How do you get a small protein to hold on to a surface that is part oil and part salt? Our site has leucines, isoleucines and aromatic rings, spread over helices and loops and interspersed with charged side chains that are costly to take out of water. The target is ribosomal RNA large subunit methyltransferase H, from Pseudomonadota, and the binder is a helical miniprotein of 65 residues. All the structures and binding effects here are computed, not measured at the bench.

Here is the target: MKVTIIATGKCKEKDILSLCDTYLKRLKGYFPTKLVEVPQVKAQTRTQVQEAEAKLQLAKIPQNSFVIALDETGKMPKTTQLAQTIQKQQLQGISHLTFIIGGADGLSPEVKNKAQLMLSLSPLTFPHMLVRPILLEQLYRIGTHLAGHPYHREGS

And here is the starting binder: GEEELRRATRELDEELDRLEAEGPEEMMEALFRFLARMGANNRRAIRVFLALMRRVPAVTDRRAQ

Folding the sequences together gives this model.
Amino acid sequence: MKVTIIATGKCKEKDILSLCDTYLKRLKGYFPTKLVEVPQVKAQTRTQVQEAEAKLQLAKIPQNSFVIALDETGKMPKTTQLAQTIQKQQLQGISHLTFIIGGADGLSPEVKNKAQLMLSLSPLTFPHMLVRPILLEQLYRIGTHLAGHPYHREGS
Amino acid sequence: GEEELRRATRELDEELDRLEAEGPEEMMEALFRFLARMGANNRRAIRVFLALMRRVPAVTDRRAQ
Repeated sequence: MKVTIIATGKCKEKDILSLCDTYLKRLKGYFPTKLVEVPQVKAQTRTQVQEAEAKLQLAKIPQNSFVIALDETGKMPKTTQLAQTIQKQQLQGISHLTFIIGGADGLSPEVKNKAQLMLSLSPLTFPHMLVRPILLEQLYRIGTHLAGHPYHREGS
Repeated sequence: GEEELRRATRELDEELDRLEAEGPEEMMEALFRFLARMGANNRRAIRVFLALMRRVPAVTDRRAQ
């Protein structure tokens, strides 16, 4: 299963880019992962921003994808629960896992309705650029869990 | 303030020393607690978060694959 992360806005912060690169390298042995940036859109309203960004985000979803939207109202499953969900999709012949990260104004209802799962990484509301390294670290934990690696804390 | 951030950073660094034996989930939870305490939009706290997130270990188990 390949992973695509559709991230909104160009990240220019070196510490974030370096940390993302670290986790992308770690993921090669578990999930071949690419991070795809789409541009942020300027508009007069939050809704107009969300709708314009949605067009760019949806266009990047690979065929045969299980789509997960990152949203603060989403579920916060444990690593093992999310790993089981992903494993189920792999067994059903799904070839891509696609995460969508919105810009500062969040995701449109259209994108949320296309997602099969809405996911929250934390109860905190932090700047959207932080979602990238945090998601990559979560993916790494899932990958090591599915491989039976002692790194994870399953049922301890 | 600045003094609170310095104190919280030292406490987090010490907590991460202890949590290395527990694993990455506990370490990430400590990092999130730090952000919650300092404010998730605090730019200095975010830099600390990113710097200390590098301490979350890499795990390789070629034999388990």

The binder presents its second and third helices, and the loop between them, to the target. Each trial alters the best design so far, which I call the working design, and is compared with it.

In trial 1, we give the binder R47T, F49M and R54V, and it is predicted to bind far worse. All three sit on the third helix. Beforehand, R47 grazes the target's D15, F49 rests on its I134, and R54 hydrogen-bonds to its S18 while lying against L19. Afterwards, the binder cannot be placed reliably, so we have no new contacts to read and cannot single out a change.

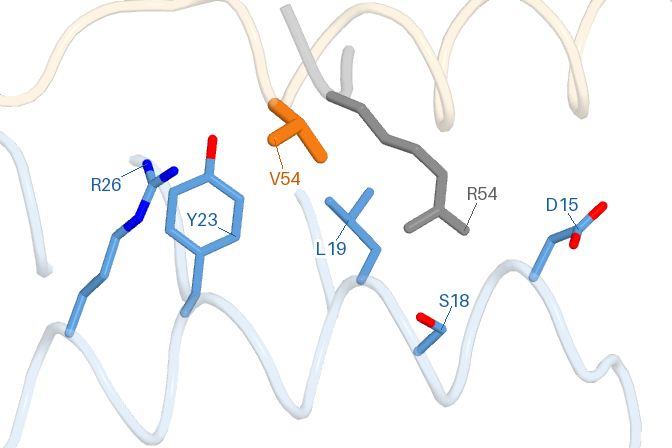
R54V, with the old side chain in gray, the new one in orange, and target residues D15, S18, L19, Y23 and R26 in blue. Only one of the repeated predictions is pictured each time, with dashes for its possible hydrogen bonds; a bond that most other predictions lack is treated as absent in the text.

Trial 2 takes F49M alone, and predicted engagement improves. Methionine meets the target's I134, as phenylalanine does. The gains come nearby: the binder's M53 now reaches I134 too, and its P57 settles against target Y23 and R26. Perhaps a flexible chain lets the helix seat better than a rigid ring allows. F49M is carried forward.

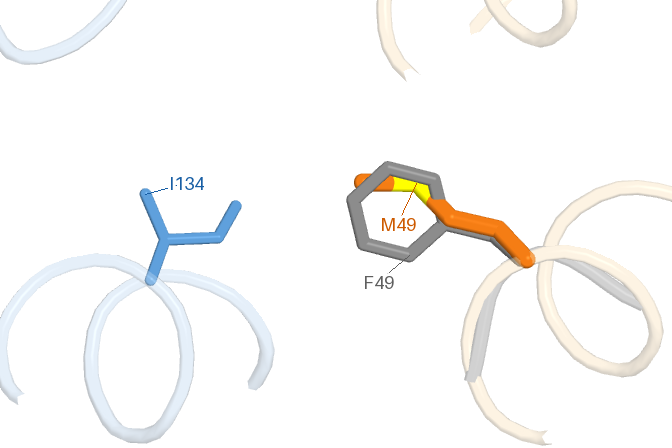
F49M beside the target's I134.

The L52Q variant, trial 3, is expected to bind far more weakly than the working design. Neither side chain at this third-helix position keeps a contact with the target. Elsewhere, the binder's R47 gains salt bridges to target E13 and D15, and its R54 loses a hydrogen bond to the D15 backbone, which hardly explains so large a drop. Leucine may support the binder's own core, where a polar amide would be unwelcome.

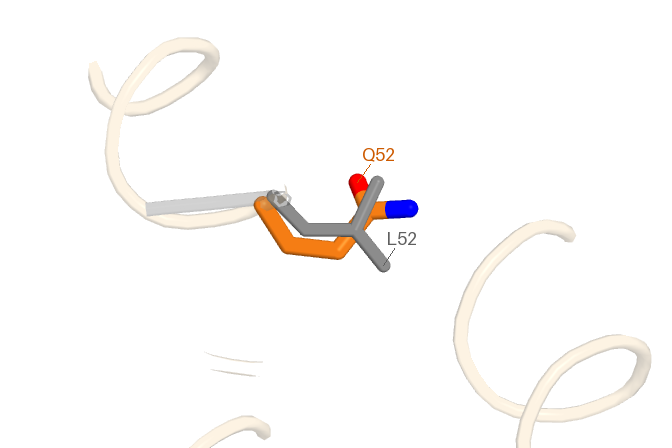
L52Q, with no target residue near enough to draw.

Give the binder R6A, N41G and P57L, as in trial 4, and it is predicted to bind far better. On the third helix, P57 touches target Y23 and R26, with a backbone hydrogen bond to R26. Leucine instead lies against T22, Y23 and Y140. It offers those rings more nonpolar surface and suits a helix better than proline, which could explain the gain.

Position 6, on the first helix, has no lasting target contact either way, and the loop change N41G gives up only a faint touch on target T125 and P127. Meanwhile, the binder's E25 gains hydrogen bonds to target T79 and a salt bridge to R141. We cannot divide the credit, and all three changes join the working design.

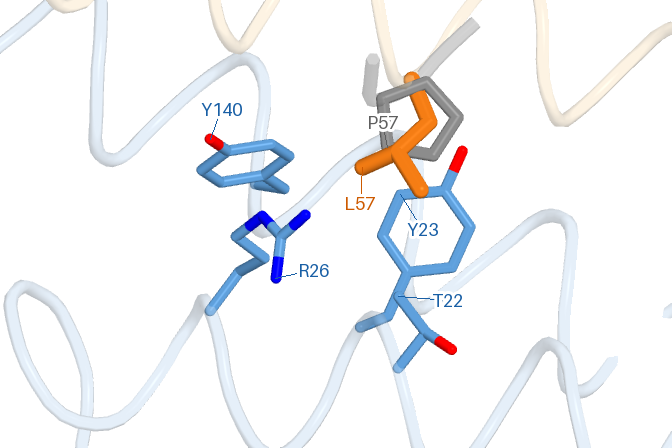
P57L among target residues T22, Y23, R26 and Y140.

Trial 5 is L52M, and modelled engagement is comparable to the working design's. Position 52 still makes no lasting target contact, although the binder's E29 picks up a salt bridge to target K78. Tolerating methionine but not glutamine fits a need for something nonpolar here. A tie leaves the working design unchanged, so leucine stays.

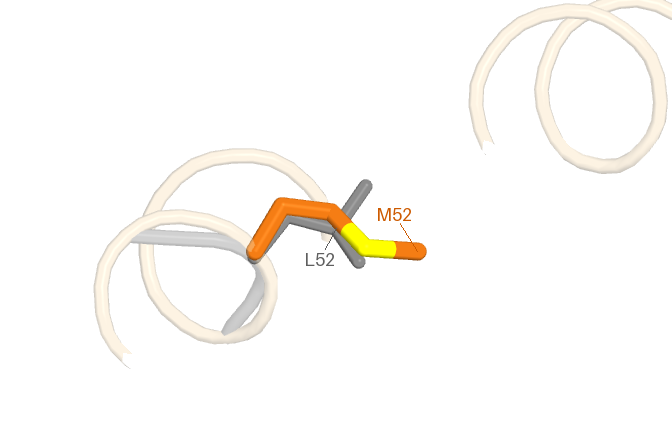
L52M, with no target residue within drawing distance.

In trial 6, the I46Y variant is expected to bind on par with the working design. Early in the third helix, isoleucine touches target P127, M129 and L130. Tyrosine keeps P127 and L130 but lets go of M129. There seems to be room for a ring here, but no reward for it.

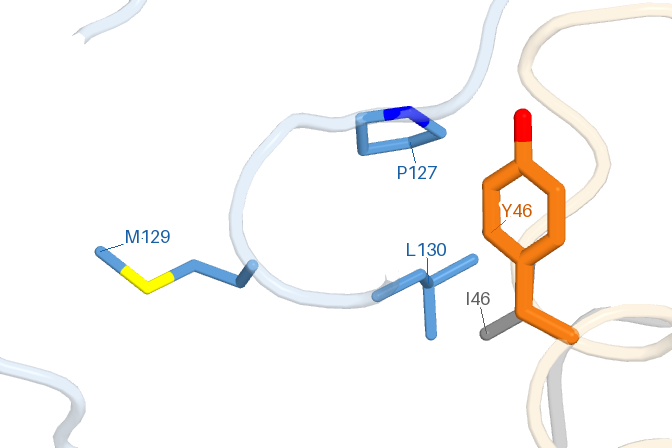
I46Y near target residues P127, M129 and L130.

If the binder receives E25S, I46M and L57V, our trial 7, it is predicted to bind about as before. On the second helix, serine loses glutamate's hydrogen bonds to target T79 and its salt bridge to R141. The binder's M46 retains only target L130, and its V57 only Y23. New contacts, from binder L50 to target D15 and binder R54 to target T22, may compensate. Even so, the polar network around E25 looks dispensable in this setting.

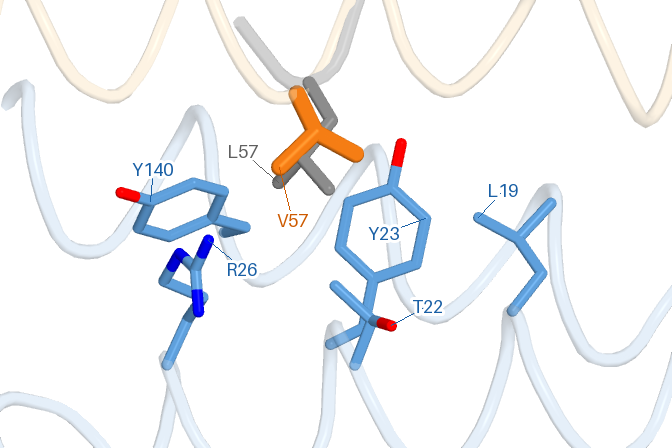
L57V with target residues L19, T22, Y23, R26 and Y140.

Trial 8 combines A40V, R54Y and D61E, with little effect on computed engagement. In the loop, position 40 shifts from target T125 and F126 to L124. Tyrosine at 54 preserves arginine's contacts with target S18 and L19, adding T22 and a hydrogen bond to the L19 backbone. Further along the third helix, glutamate at 61 keeps the salt bridge to target R26 but loses the hydrogen bond to Y140. Gains and losses may simply cancel.

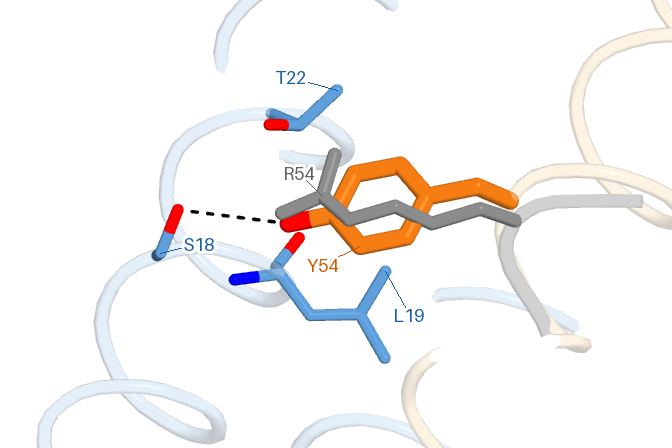
R54Y alongside target residues S18, L19 and T22.

The variant in trial 9, with M53H, R54I and A64L, is expected to bind far more weakly. In the working design, M53 nestles among target L19, P133, I134 and E137, R54 meets S18 and L19, and A64, near the binder's end, touches T144. The variant has no trustworthy bound arrangement. A polar histidine ring could be a poor match for methionine's largely nonpolar surroundings, but that change is not isolated.

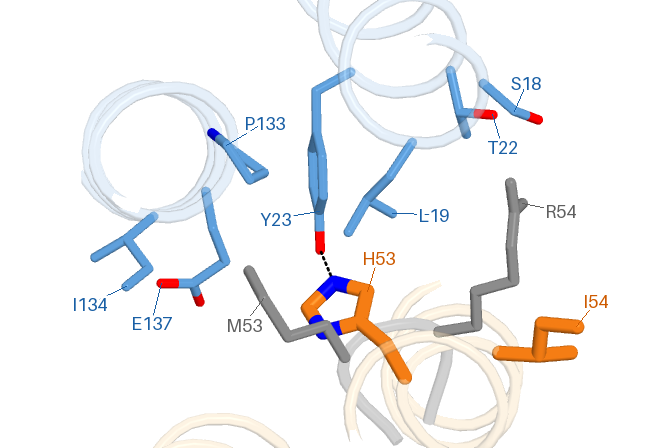
M53H and R54I with target residues including S18, L19, P133, I134 and E137.

Give the binder L57M in trial 10, and predicted binding hardly moves. Methionine keeps leucine's contacts with target T22, Y23 and Y140 and adds R26, while the backbone of binder M53 gains a hydrogen bond to Y23. Notice that extra contacts need not make a better design. Leucine stays.

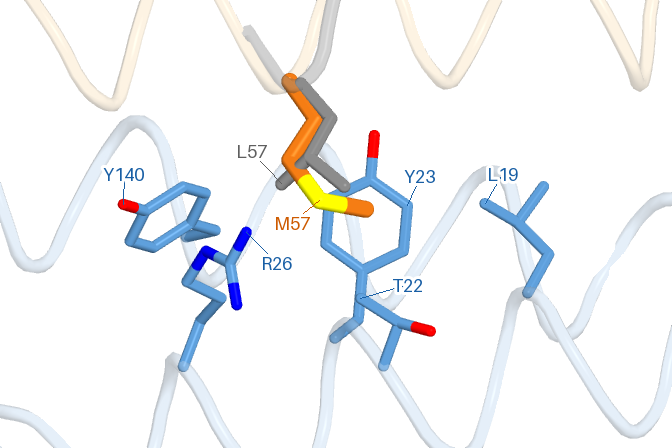
L57M amid target residues L19, T22, Y23, R26 and Y140.

Trial 11 brings R33L, L50K and L57Q, and modelled engagement falls steeply. Beforehand, R33 on the second helix only brushes target L124, whereas L50 covers I16 and L130, and L57 lies against T22, Y23 and Y140. No dependable placement emerges for the variant. Putting a charge and an amide against mostly nonpolar patches is a plausible cause, though we cannot separate the changes.

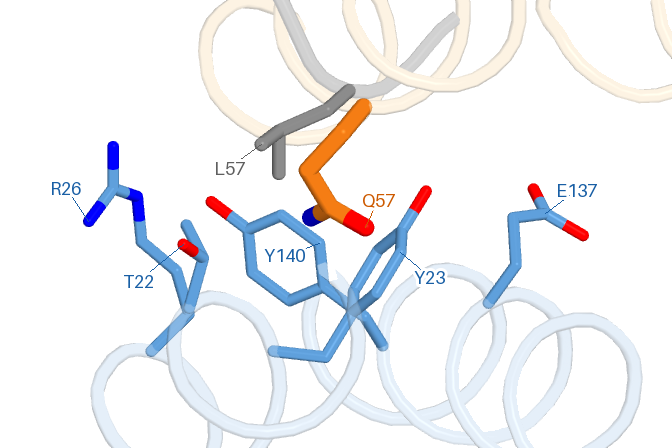
L57Q, overlaid on the earlier design's pose, with target residues T22, Y23, R26, E137 and Y140.

The F32I variant of trial 12 is expected to bind about as well as the working design. From the second helix, phenylalanine contacts target S122, F126 and I134. Isoleucine trades F126 for L124 and keeps the rest. This patch apparently accepts a sizeable aliphatic group in place of a ring, but we keep F32.

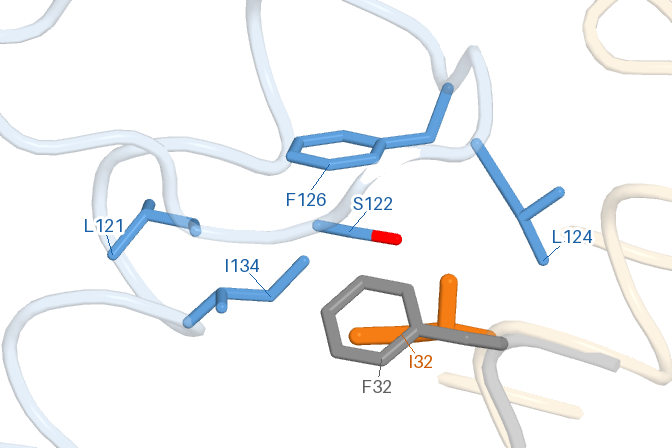
F32I facing target residues L121, S122, L124, F126 and I134.

With F32V, M49L and L50E, in trial 13, the binder is predicted to bind far worse. The smaller valine loses target F126, and leucine at 49 keeps target L130 but loses I134. Glutamate at 50 leaves target I16 and L130 for D15 and L19, bringing acid close to acid. Thinner nonpolar packing and charge repulsion could both contribute.

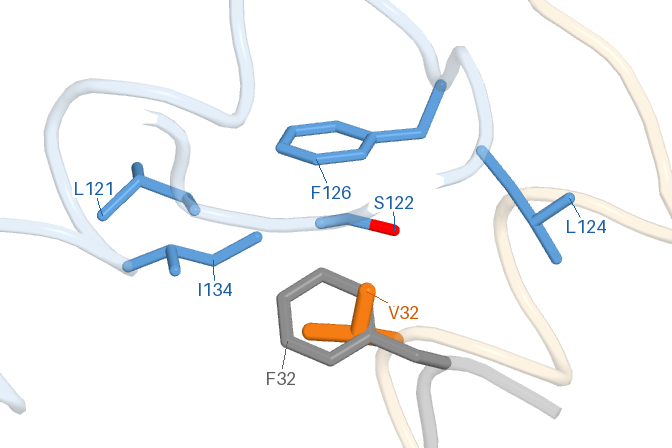
F32V with target residues L121, S122, L124, F126 and I134.

Trial 14 is R54N, and computed engagement stays about level. Asparagine gives up arginine's hydrogen bond to target S18 and only skims L19. So losing that bond is unlikely, by itself, to explain trials 1 and 9. Both put a beta-branched residue at 54, which might matter, but both carry other changes too.

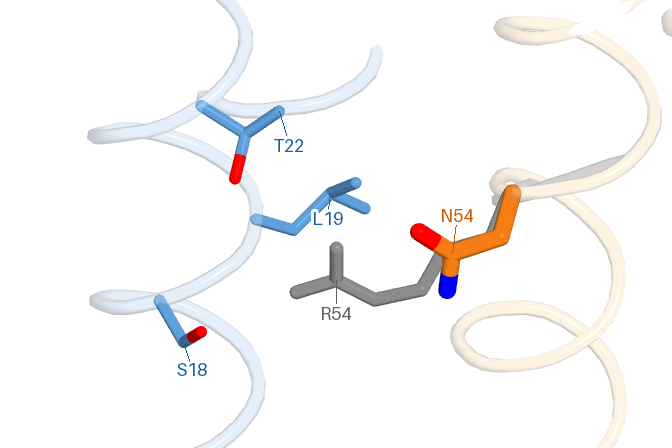
R54N next to target residues S18, L19 and T22.

In trial 15, the variant carrying P24R, R33M and D61A is expected to bind far more weakly. On the second helix, P24 rests on target R141. Arginine keeps that contact, adds Y140 and forms a salt bridge to E137, while the binder's M53 loses its contact with E137. Position 33 just grazes target L124 either way. Alanine at 61 forfeits the salt bridge to target R26 and the hydrogen bond to Y140. That loss, or a new positive charge beside R141, may outweigh the gains.

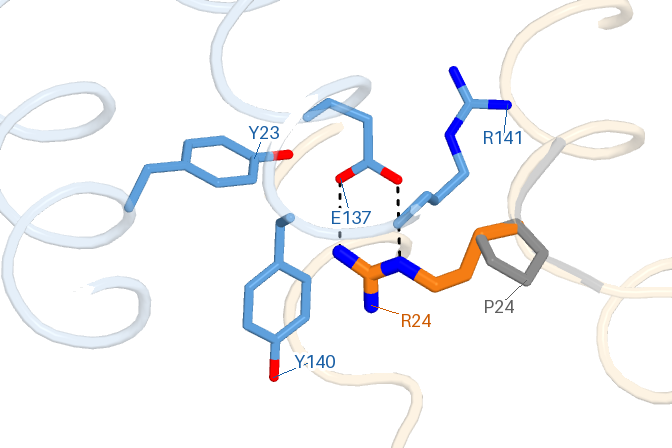
P24R near target residues Y23, E137, Y140 and R141.

If the binder is given F32I, V56G and T60L, as in trial 16, it is predicted to bind far worse. Isoleucine here trades target I134 for L124. On the third helix, glycine removes valine's contact with target E137, and position 60 moves from target Y140 and T144 to Y140 and R141. Since F32I alone is tolerated, suspicion falls on the other changes or on the combination. Glycine may loosen the helix, and leucine may crowd its neighbours.

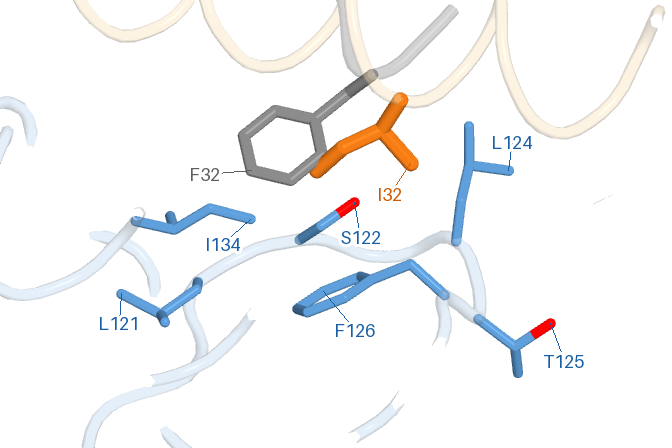
F32I among target residues L121, S122, L124, T125, F126 and I134.

The best design overall is therefore the one from trial 4. It carries R6A, N41G, F49M and P57L, has a confidently modelled interface, and is predicted to bind far better than the starting binder.

Here is its sequence: GEEELARATRELDEELDRLEAEGPEEMMEALFRFLARMGAGNRRAIRVMLALMRRVLAVTDRRAQ

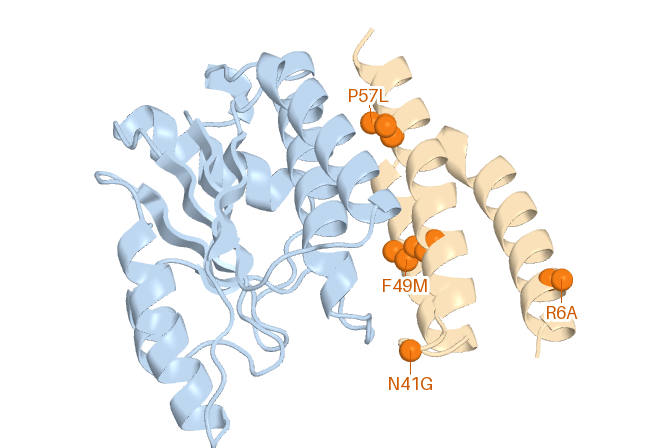
The whole final complex, with the target in pale blue, the binder in pale orange, and R6A, N41G, F49M and P57L as orange spheres.

So what does this target want? The predictions favor a nonpolar stripe along the binder's third helix: I46, M49, L50 and M53, covering target I16, L19, L130 and I134. Methionine is preferred over phenylalanine at 49, the only gain traced to a single change. At 57, leucine or methionine suits the target's Y23 and Y140, and valine is tolerated alongside other changes. From the second helix, phenylalanine or isoleucine at 32 covers the target loop around S122.

Around that stripe, the best model pairs opposite charges: binder R43 and R47 with the target's acidic E13 and D15 patch, and binder D61 with target R26, where glutamate also appears to serve. Binder positions 25, 46 and 54 allow some variety.

As for what to avoid, the clearest warning is polar glutamine at 52, a position with no lasting target contact at all. The predictions also disfavor designs with a charge at 50, histidine at 53, glycine at 56, glutamine at 57, arginine at 24 or no acid at 61, although each of those appears only in combination. They favor keeping the middle of the interface nonpolar, the charges at its rim, and the helices beneath it well supported.